The site on this GFA family protein from an unclassified Pseudoalteromonas posed a mixed chemical problem. Acidic side chains, exposed backbone and nonpolar groups lay close together, and an antibody Fv had to accommodate them all.

Target sequence: MELHGSCLCGGASYSVSGEVSGFYLCHCHRCQKSTGSAHGAIVFMDAAQLDWMRGEQLLTHYRVDDSRHEKCFCSVCGSSLPLLVEEQGVVMVPAGSVDNGELPQPNAHIFTSRQQGWQQYIALLPTYEEYPPKESK

Starting Fv: VH: EVQLVESGGGLVKPGGSLKLSCAASGFTFSNYSMSWVRQTPEKRLEWVATINYVSGSLYYPDSVKGRFTISRDNAKNSLYLQMSSLRSEDTAMYYCARKDVEPGFILIMGYWGQGTSVTVSS VL: EIVLTQSPALMAASPGEKVTITCSVSLSSKYMNIFWYQQKSETSPKPWIYGTSNLVSGVPVRFSGSGSGTSYSLTISSMEAEDAATYYCQQSSRGLYTFGGGTKLEIK

Predicted structure:
């Protein structure tokens, strides 16, 4: 499988080729903090090569002290971008950074013991195509 | 108990075709990527195909690309290898293998069947 | 194409000896994973070591894996009779897999 993606500003773009080992919605505390959301949405690619087509010089890496958690993002726009984990050939791809085609469906939620309570029934919320309508008197 | 049972092997002439099957049981088949690996009479191991369960992507080495097709039927818990334009170097024991995810999200050929024998001889 | 060359092809060791089996890779990449499989007579291969140095669950702690670049090894700190088998190294890259030629390890 080959994935292509970019950051919000378009300054950085990439290609990842390899084998998908999983597509997970990760609710761990670090994924919550790193995304500012209920979970990360991550495609894990094993035996994968990550190539930067543009803007490799724009990348910033942050590693939590005494931890294996690392984050890669565009220094200009802050968008999360793929990260090669420990040079073992596994690449973590933020699902929202992918441009080409439709991703397959996620396999599962993981680390749900850390799930925020407000996330629990999100599928039951009302939906609007744009802003919610205003109530009148 | 996890079981993988290969079948469909046999004797075939060069240029011929053969379809191998692998019947899976004891696990949720649709949740696993699957591979075919063969072992030659010289005891060399050669990977021949992978089908990824998440993406549906198919992978082949150059030695079989265009001649072999991997496929699966999740409703029948079955993996297949369609082989065509067979050559003497395709003579081997063919294993199907379930791919497991190890810590770090690393894929490994974690469980192998007993194999089915294919002989390509004139 | 990435070629894995195992050395030696055949060896024997007495109980208690240290055993080292070598796997050389024709072209190295930081995107490459190295694995080891054990195969005993009349059985299919079993995964043994993944990610160069991690033991598959159930593998005895006398086994270890190491290496980097183009040179990798499997080591048994103290040979036991049950360790007699053929060992294969394997690499994966971009969803493509290749195996070494195997090392047959016999007990003296």
């Amino acid at each position: 499988m080959e994935l292509h993606g970019s950051c919000l500003c378009g300054g950085a773009s990439y290609s990842v080729s390899g084998e998908v080992s999983g597509f997970y919605l990760c609710h761990c505390h670090r994924c919550q903090k790193s995304t500012g959301s209920a979970h990360g949405a991550i495609v894990f690619m094993d035996a994968a090569q990550l190539d930067w087509m543009r803007g490799e010089q724009l990348l910033t890496h942050y590693r939590v002290d005494d931890s294996r958690h690392e984050k890669c993002f565009c220094s200009v726009c802050g968008s999360s971008l793929p990260l090669l984990v420990e040079e073992q050939g596994v690449v973590m791809v933020p699902a929202g950074s992918v441009d080409n085609g439709e991703l397959p469906q996620p396999n599962a939620h993981i680390f749900t013991s850390r799930q925020q309570g407000w996330q629990q029934y999100i599928a039951l919320l009302p939906t609007y195509e744009e802003y919610p309508p205003k109530e009148s008197k | 108990e996890v079981q993988l049972v290969e079948s469909g092997g046999g004797l075939v002439k060069p240029g011929g075709s053969l379809k191998l099957s692998c019947a899976a049981s004891g696990f949720t088949f649709s949740n696993y990527s699957m591979s075919w690996v063969r072992q030659t009479p010289e005891k060399r191991l050669e990977w021949v195909a992978t089908i990824n369960y998440v993406s549906g992507s198919l992978y082949y080495p150059d030695s079989v690309k265009g001649r072999f097709t991997i496929s699966r039927d999740n409703a029948k818990n079955s993996l297949y290898l369609q082989m065509s334009s067979l050559r003497s170097e395709d003579t081997a024991m063919y294993y199907c293998a379930r791919k497991d995810v190890e810590p770090g999200f690393i894929l490994i050929m974690g469980y192998w069947g007993q194999g089915t024998s294919v002989t390509v001889s004139s | 194409e990435i070629v894995l060359t195992q050395s030696p092809a055949l060896m024997a060791a007495s109980p208690g000896e240290k055993v080292t089996i070598t796997c050389s890779v024709s072209l190295s990449s930081k995107y490459m994973n190295i694995f080891w499989y054990q195969q005993k007579s009349e059985t299919s291969p079993k995964p043994w070591i993944y990610g160069t140095s991690n033991l598959v669950s159930g593998v005895p702690v006398r086994f270890s894996g190491s290496g980097s670049g183009t040179s990798y090894s499997l080591t048994i700190s103290s040979m036991e009779a049950e360790d007699a088998a053929t060992y294969y190294c394997q690499q994966s890259s971009r969803g493509l897999y290749t195996f070494g030629g195997g090392t047959k390890l016999e007990i003296k």

Nothing was measured in a lab: both the structures and the effects of replacements were computed. Numbering runs sequentially along each chain, and residues without a heavy-chain or light-chain label belong to the target. Each design was made from the template, the best design up to that point.

The first design combined heavy-chain N52L with light-chain K30H. The asparagine had hydrogen-bonded to the V20 backbone, and the lysine had rested against L84. The predicted result for binding was a large loss relative to the template. No reliable bound arrangement emerged. Leucine's side chain cannot make the asparagine's hydrogen bond, a plausible cost, although either replacement could have been responsible.

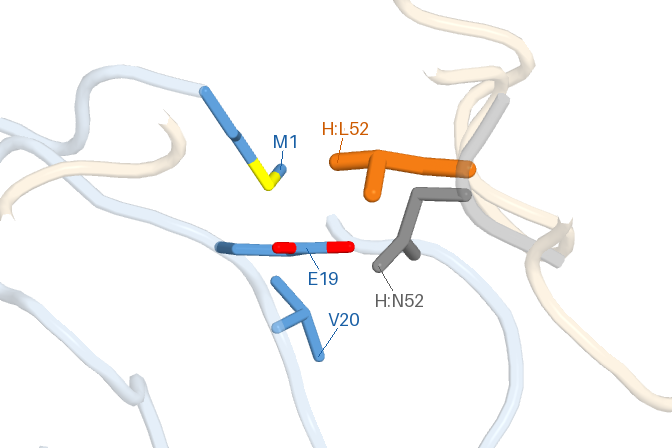
Heavy-chain N52L is laid onto the template's pose near M1, E19 and V20, with the old side chain gray, the new one orange and target residues blue. Throughout, dashed lines are the polar contacts of just the one model drawn; only those that persist from model to model count as bonds in the text.

Heavy-chain Y53F removed the hydroxyl from a CDR-H2 ring that lay against N107. With it applied, binding was predicted to be enhanced, and this design became the template. The phenylalanine still met N107, suggesting that the ring sufficed, but the unchanged contact did not explain the gain.

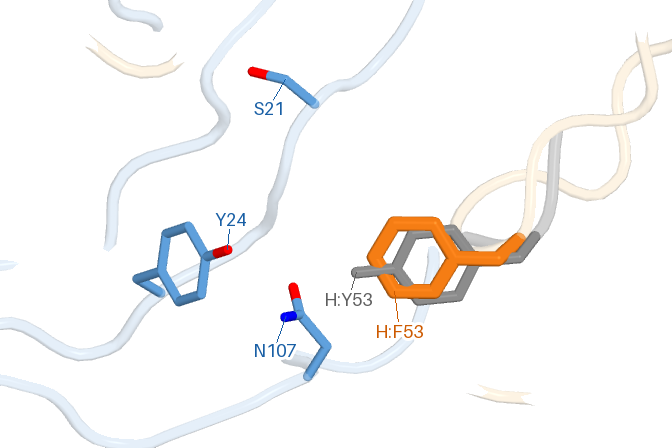
Heavy-chain Y53F is shown with S21, Y24 and N107.

The next design paired heavy-chain I106E with light-chain Y31F. The isoleucine had touched Q88, while the tyrosine had lain among A48, Q49, L50, L84 and V91 and hydrogen-bonded to the L50 backbone. Modelled recognition of the target was far poorer, and the Fv could not be placed with confidence. An added carboxylate may have suited this acidic site badly, though its effect was not isolated.

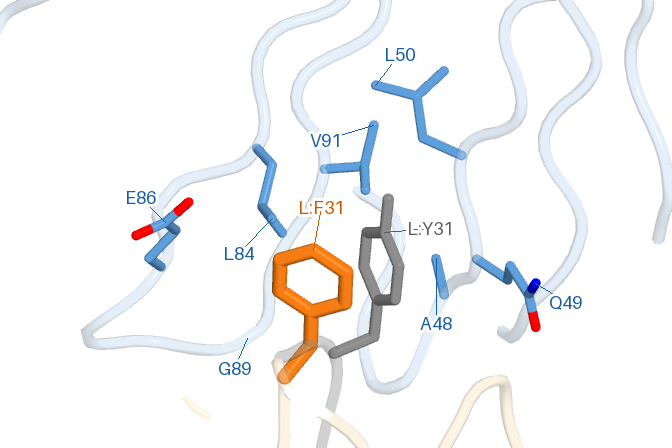
Light-chain Y31F is laid onto the template's pose near A48, Q49, L50 and L84.

Heavy-chain S55D was then combined with light-chain Y31F and N33R. The serine had touched M1, the tyrosine had held its contacts around L50, and the asparagine had hydrogen-bonded to D46 and the Q88 backbone. Computed binding showed a gain over the template, and all three replacements were carried forward. The aspartate stayed against M1, the phenylalanine kept only L84, and the arginine hydrogen-bonded to the backbone of E86 and E87 while lying along E87 and Q88. Heavy-chain L107 lost its backbone hydrogen bond to D46. A long cation probably suited these acidic surroundings, but the credit belonged to the set.

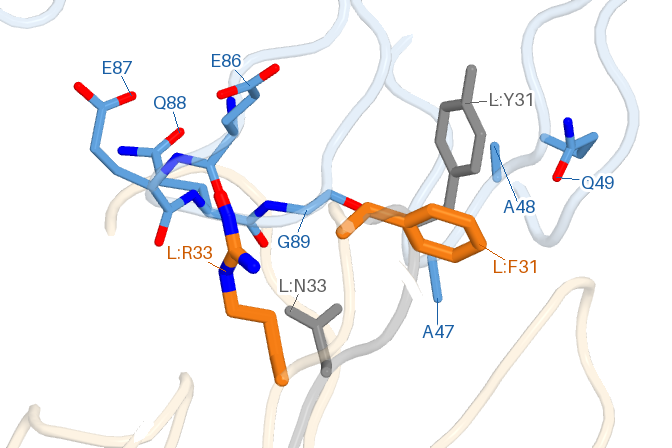
Light-chain Y31F and N33R are shown with A47, Q49, E86, E87 and Q88.

Light-chain S29D and S93F replaced a CDR-L1 serine with no lasting target contact and a CDR-L3 serine that grazed A47. With both applied, binding was expected to be enhanced, and the pair entered the template. The aspartate made no steady contact, and the phenylalanine settled against Q49. Heavy-chain V101 met S21, heavy-chain L107 regained its bond to D46, and light-chain R33 shifted its packing from Q88 to A47 and formed a salt bridge with D46. The benefit may have come from this wider adjustment.

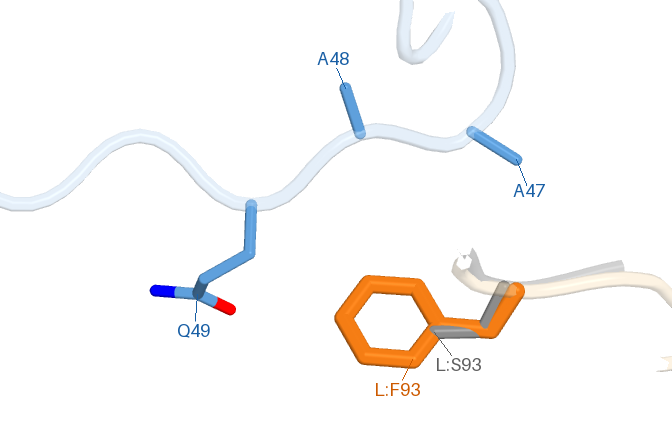
Light-chain S93F is shown with A47, A48 and Q49.

Another design brought together heavy-chain G104W and L107H and light-chain G95Y. The heavy-chain glycine had brushed Q88 and V90, and the light-chain glycine E19. The leucine had lain across E19, S21 and D46, its backbone bonded to D46. Predicted recognition was far poorer. The histidine preserved the leucine's contacts, the tryptophan reached R68, V85 and Q88, and the tyrosine met G18 and made a backbone hydrogen bond with A47. However, light-chain R33 lost A47, light-chain F93 lost Q49, and light-chain R94 lost a hydrogen bond to S17. Bulky rings in place of glycines may have unsettled neighboring contacts.

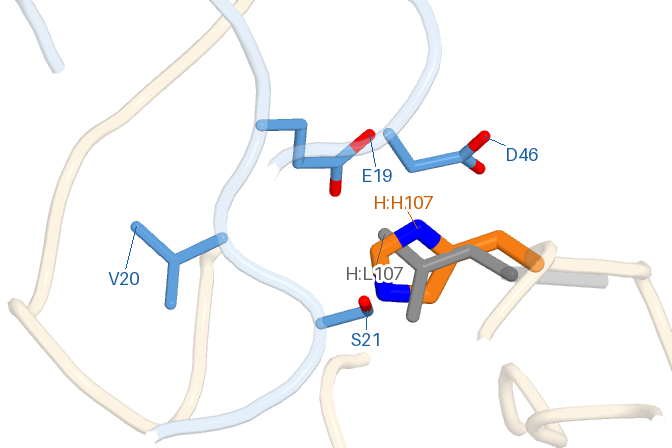
Heavy-chain L107H is shown with E19, V20, S21 and D46.

Heavy-chain F105M and L107N came next, with light-chain R33K. The phenylalanine had nestled against Y24, F44 and I110, its backbone bonded to S21. The leucine had spanned E19, S21 and D46, and the arginine had engaged D46, A47 and the Q88 backbone. The computed result was a large loss of binding. The methionine only skimmed D46, the asparagine touched D46 alone, and the lysine lay against G89 without a salt bridge. Leaving the nonpolar patch and losing the charge pair probably both contributed.

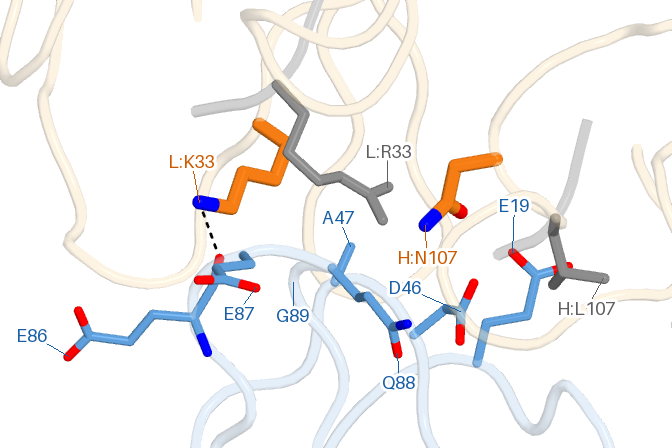
Light-chain R33K and heavy-chain L107N are shown with E19, D46, A47, Q88 and G89.

Heavy-chain G104E and light-chain R33L changed the glycine beside Q88 and V90 and the arginine paired with D46. With these applied, binding was predicted to be sharply reduced. The glutamate touched Q88, the leucine retained only A47, and several other contacts disappeared, including that of heavy-chain F105 with I110. Both replacements made the Fv more negative, which likely worked against it at an acidic surface.

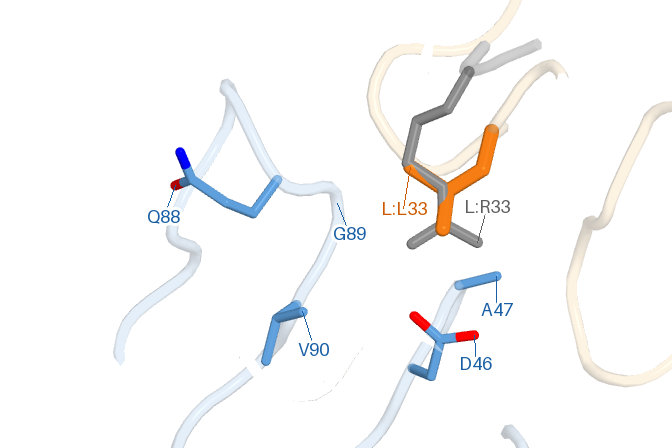
Light-chain R33L is shown with D46, A47 and Q88.

Heavy-chain D55G, made alone, removed the CDR-H2 side chain that had rested on M1. In this variant, modelled recognition was far poorer. The glycine held no steady contact, and heavy-chain F105 lost I110. A small polar side chain may have helped seat the loop, whereas glycine offered only flexibility.

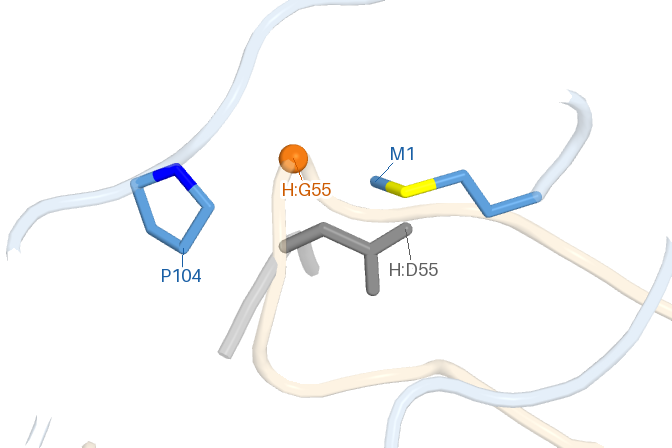
Heavy-chain D55G is shown with M1 and P104.

Light-chain F93D put a carboxylate where a ring had leaned on Q49. The predicted result for binding was rough parity with the template, which was retained. The aspartate just reached A47. Light-chain R94 traded its hydrogen bond to S17 for one to Q49, while heavy-chain V101 lost S21 and heavy-chain L107 lost its bond to D46. The ring seemed dispensable, perhaps because its neighbor compensated.

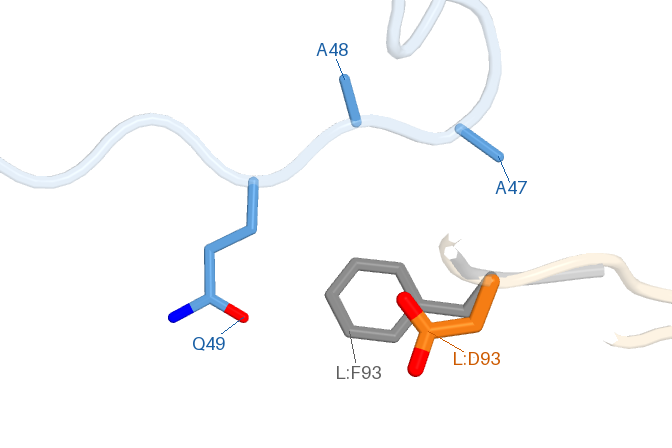
Light-chain F93D is shown with A47, A48 and Q49.

Heavy-chain F105Y added a hydroxyl to the CDR-H3 ring lying against Y24, F44 and I110. With it applied, binding was expected to be roughly maintained, and the template stayed unchanged. The tyrosine lost I110 but kept Y24, F44 and the backbone hydrogen bond to S21, suggesting that either aromatic ring could serve.

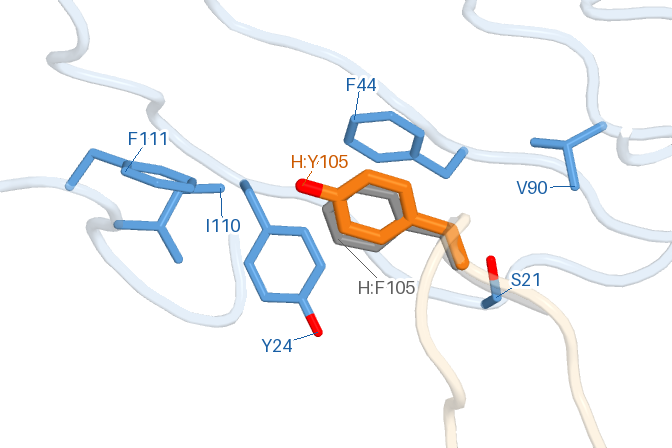
Heavy-chain F105Y is shown with S21, Y24, F44 and I110.

Heavy-chain D55S, Y59S and G104D were made together. The aspartate had touched M1, the tyrosine had covered E19 and hydrogen-bonded to the backbone of M1 and G18, and the glycine had grazed Q88 and V90. Computed recognition was far poorer, and no dependable complex was obtained. Serine was probably too short to replace the tyrosine's bonds, though the three effects could not be separated.

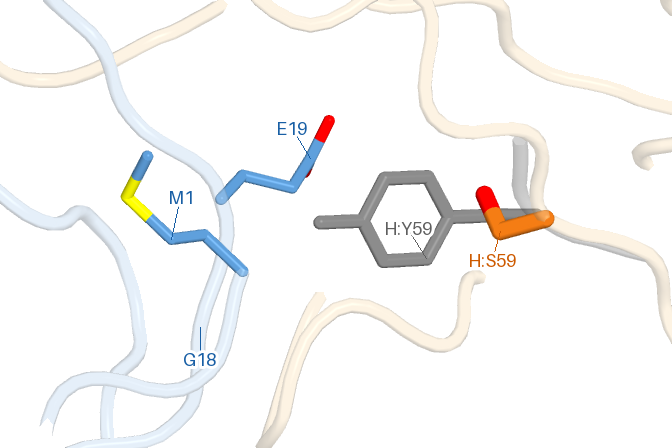
Heavy-chain Y59S is laid onto the template's pose near M1, G18 and E19.

Heavy-chain Y59D and light-chain F93W replaced the same tyrosine at M1, G18 and E19 and the phenylalanine at Q49. Predicted binding showed a large loss relative to the template. The aspartate made no lasting contact, while the tryptophan spread over A47, A48 and Q49. Losing the tyrosine's hydrogen bonds seemed the likelier cause, although the larger ring may have contributed.

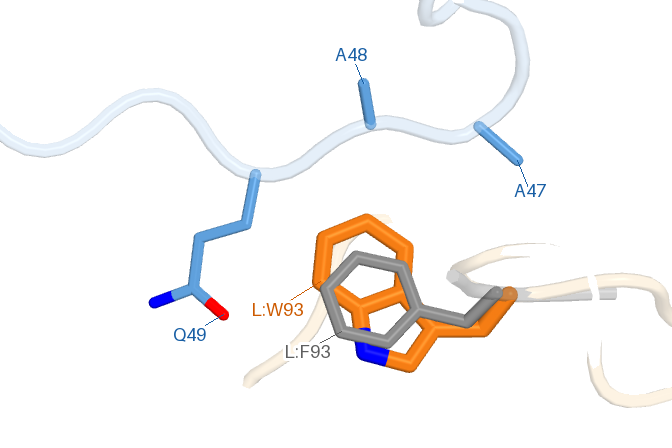
Light-chain F93W is shown with A47, A48 and Q49.

Heavy-chain D55V exchanged the aspartate against M1 for a branched nonpolar residue. With this replacement, modelled binding was greatly reduced. The valine kept M1 and added V20 and P104, so the contacts did not account for the loss. Taken with the glycine result, this suggested that polarity, charge or loop shape mattered more here than extra packing.

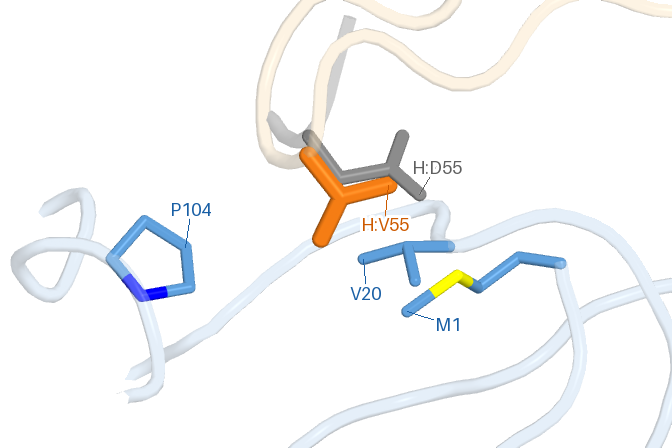
Heavy-chain D55V is shown with M1, V20 and P104.

The best design overall was the fifth, which carried heavy-chain Y53F and S55D with light-chain S29D, Y31F, N33R and S93F. Its predicted binding was far better than that of the starting Fv, and its interface was modelled with confidence.

Final Fv: VH: EVQLVESGGGLVKPGGSLKLSCAASGFTFSNYSMSWVRQTPEKRLEWVATINFVDGSLYYPDSVKGRFTISRDNAKNSLYLQMSSLRSEDTAMYYCARKDVEPGFILIMGYWGQGTSVTVSS VL: EIVLTQSPALMAASPGEKVTITCSVSLSDKFMRIFWYQQKSETSPKPWIYGTSNLVSGVPVRFSGSGSGTSYSLTISSMEAEDAATYYCQQSFRGLYTFGGGTKLEIK

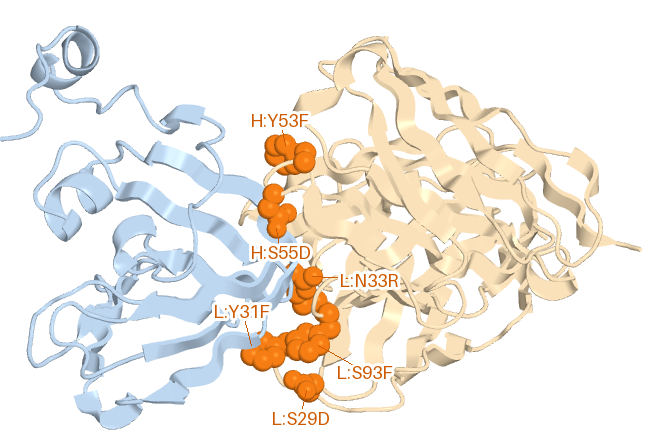
The final complex is shown with the target pale blue, the Fv pale orange and the side chains that differ from the start as orange spheres.

The predictions favored an aromatic ring at heavy-chain 105 against Y24 and F44, phenylalanine over tyrosine at heavy-chain 53, and aspartate over glycine or valine at heavy-chain 55. Less directly, combined replacements supported keeping heavy-chain N52 and Y59 as hydrogen-bond partners for exposed target backbone, heavy-chain I106 and L107 for packing, and arginine at light-chain 33 beside D46. Heavy-chain K99 and light-chain Y97 supplied polar partners for E19 but were never varied, while light-chain 93 accepted either a ring or an acid. The predictions disfavored designs that shortened heavy-chain Y59, gave up light-chain R33, or put acid at heavy-chain 104 or 106 or bulk at heavy-chain 104, although each of these changes came with others. They favored matched chemistry over additional contact alone.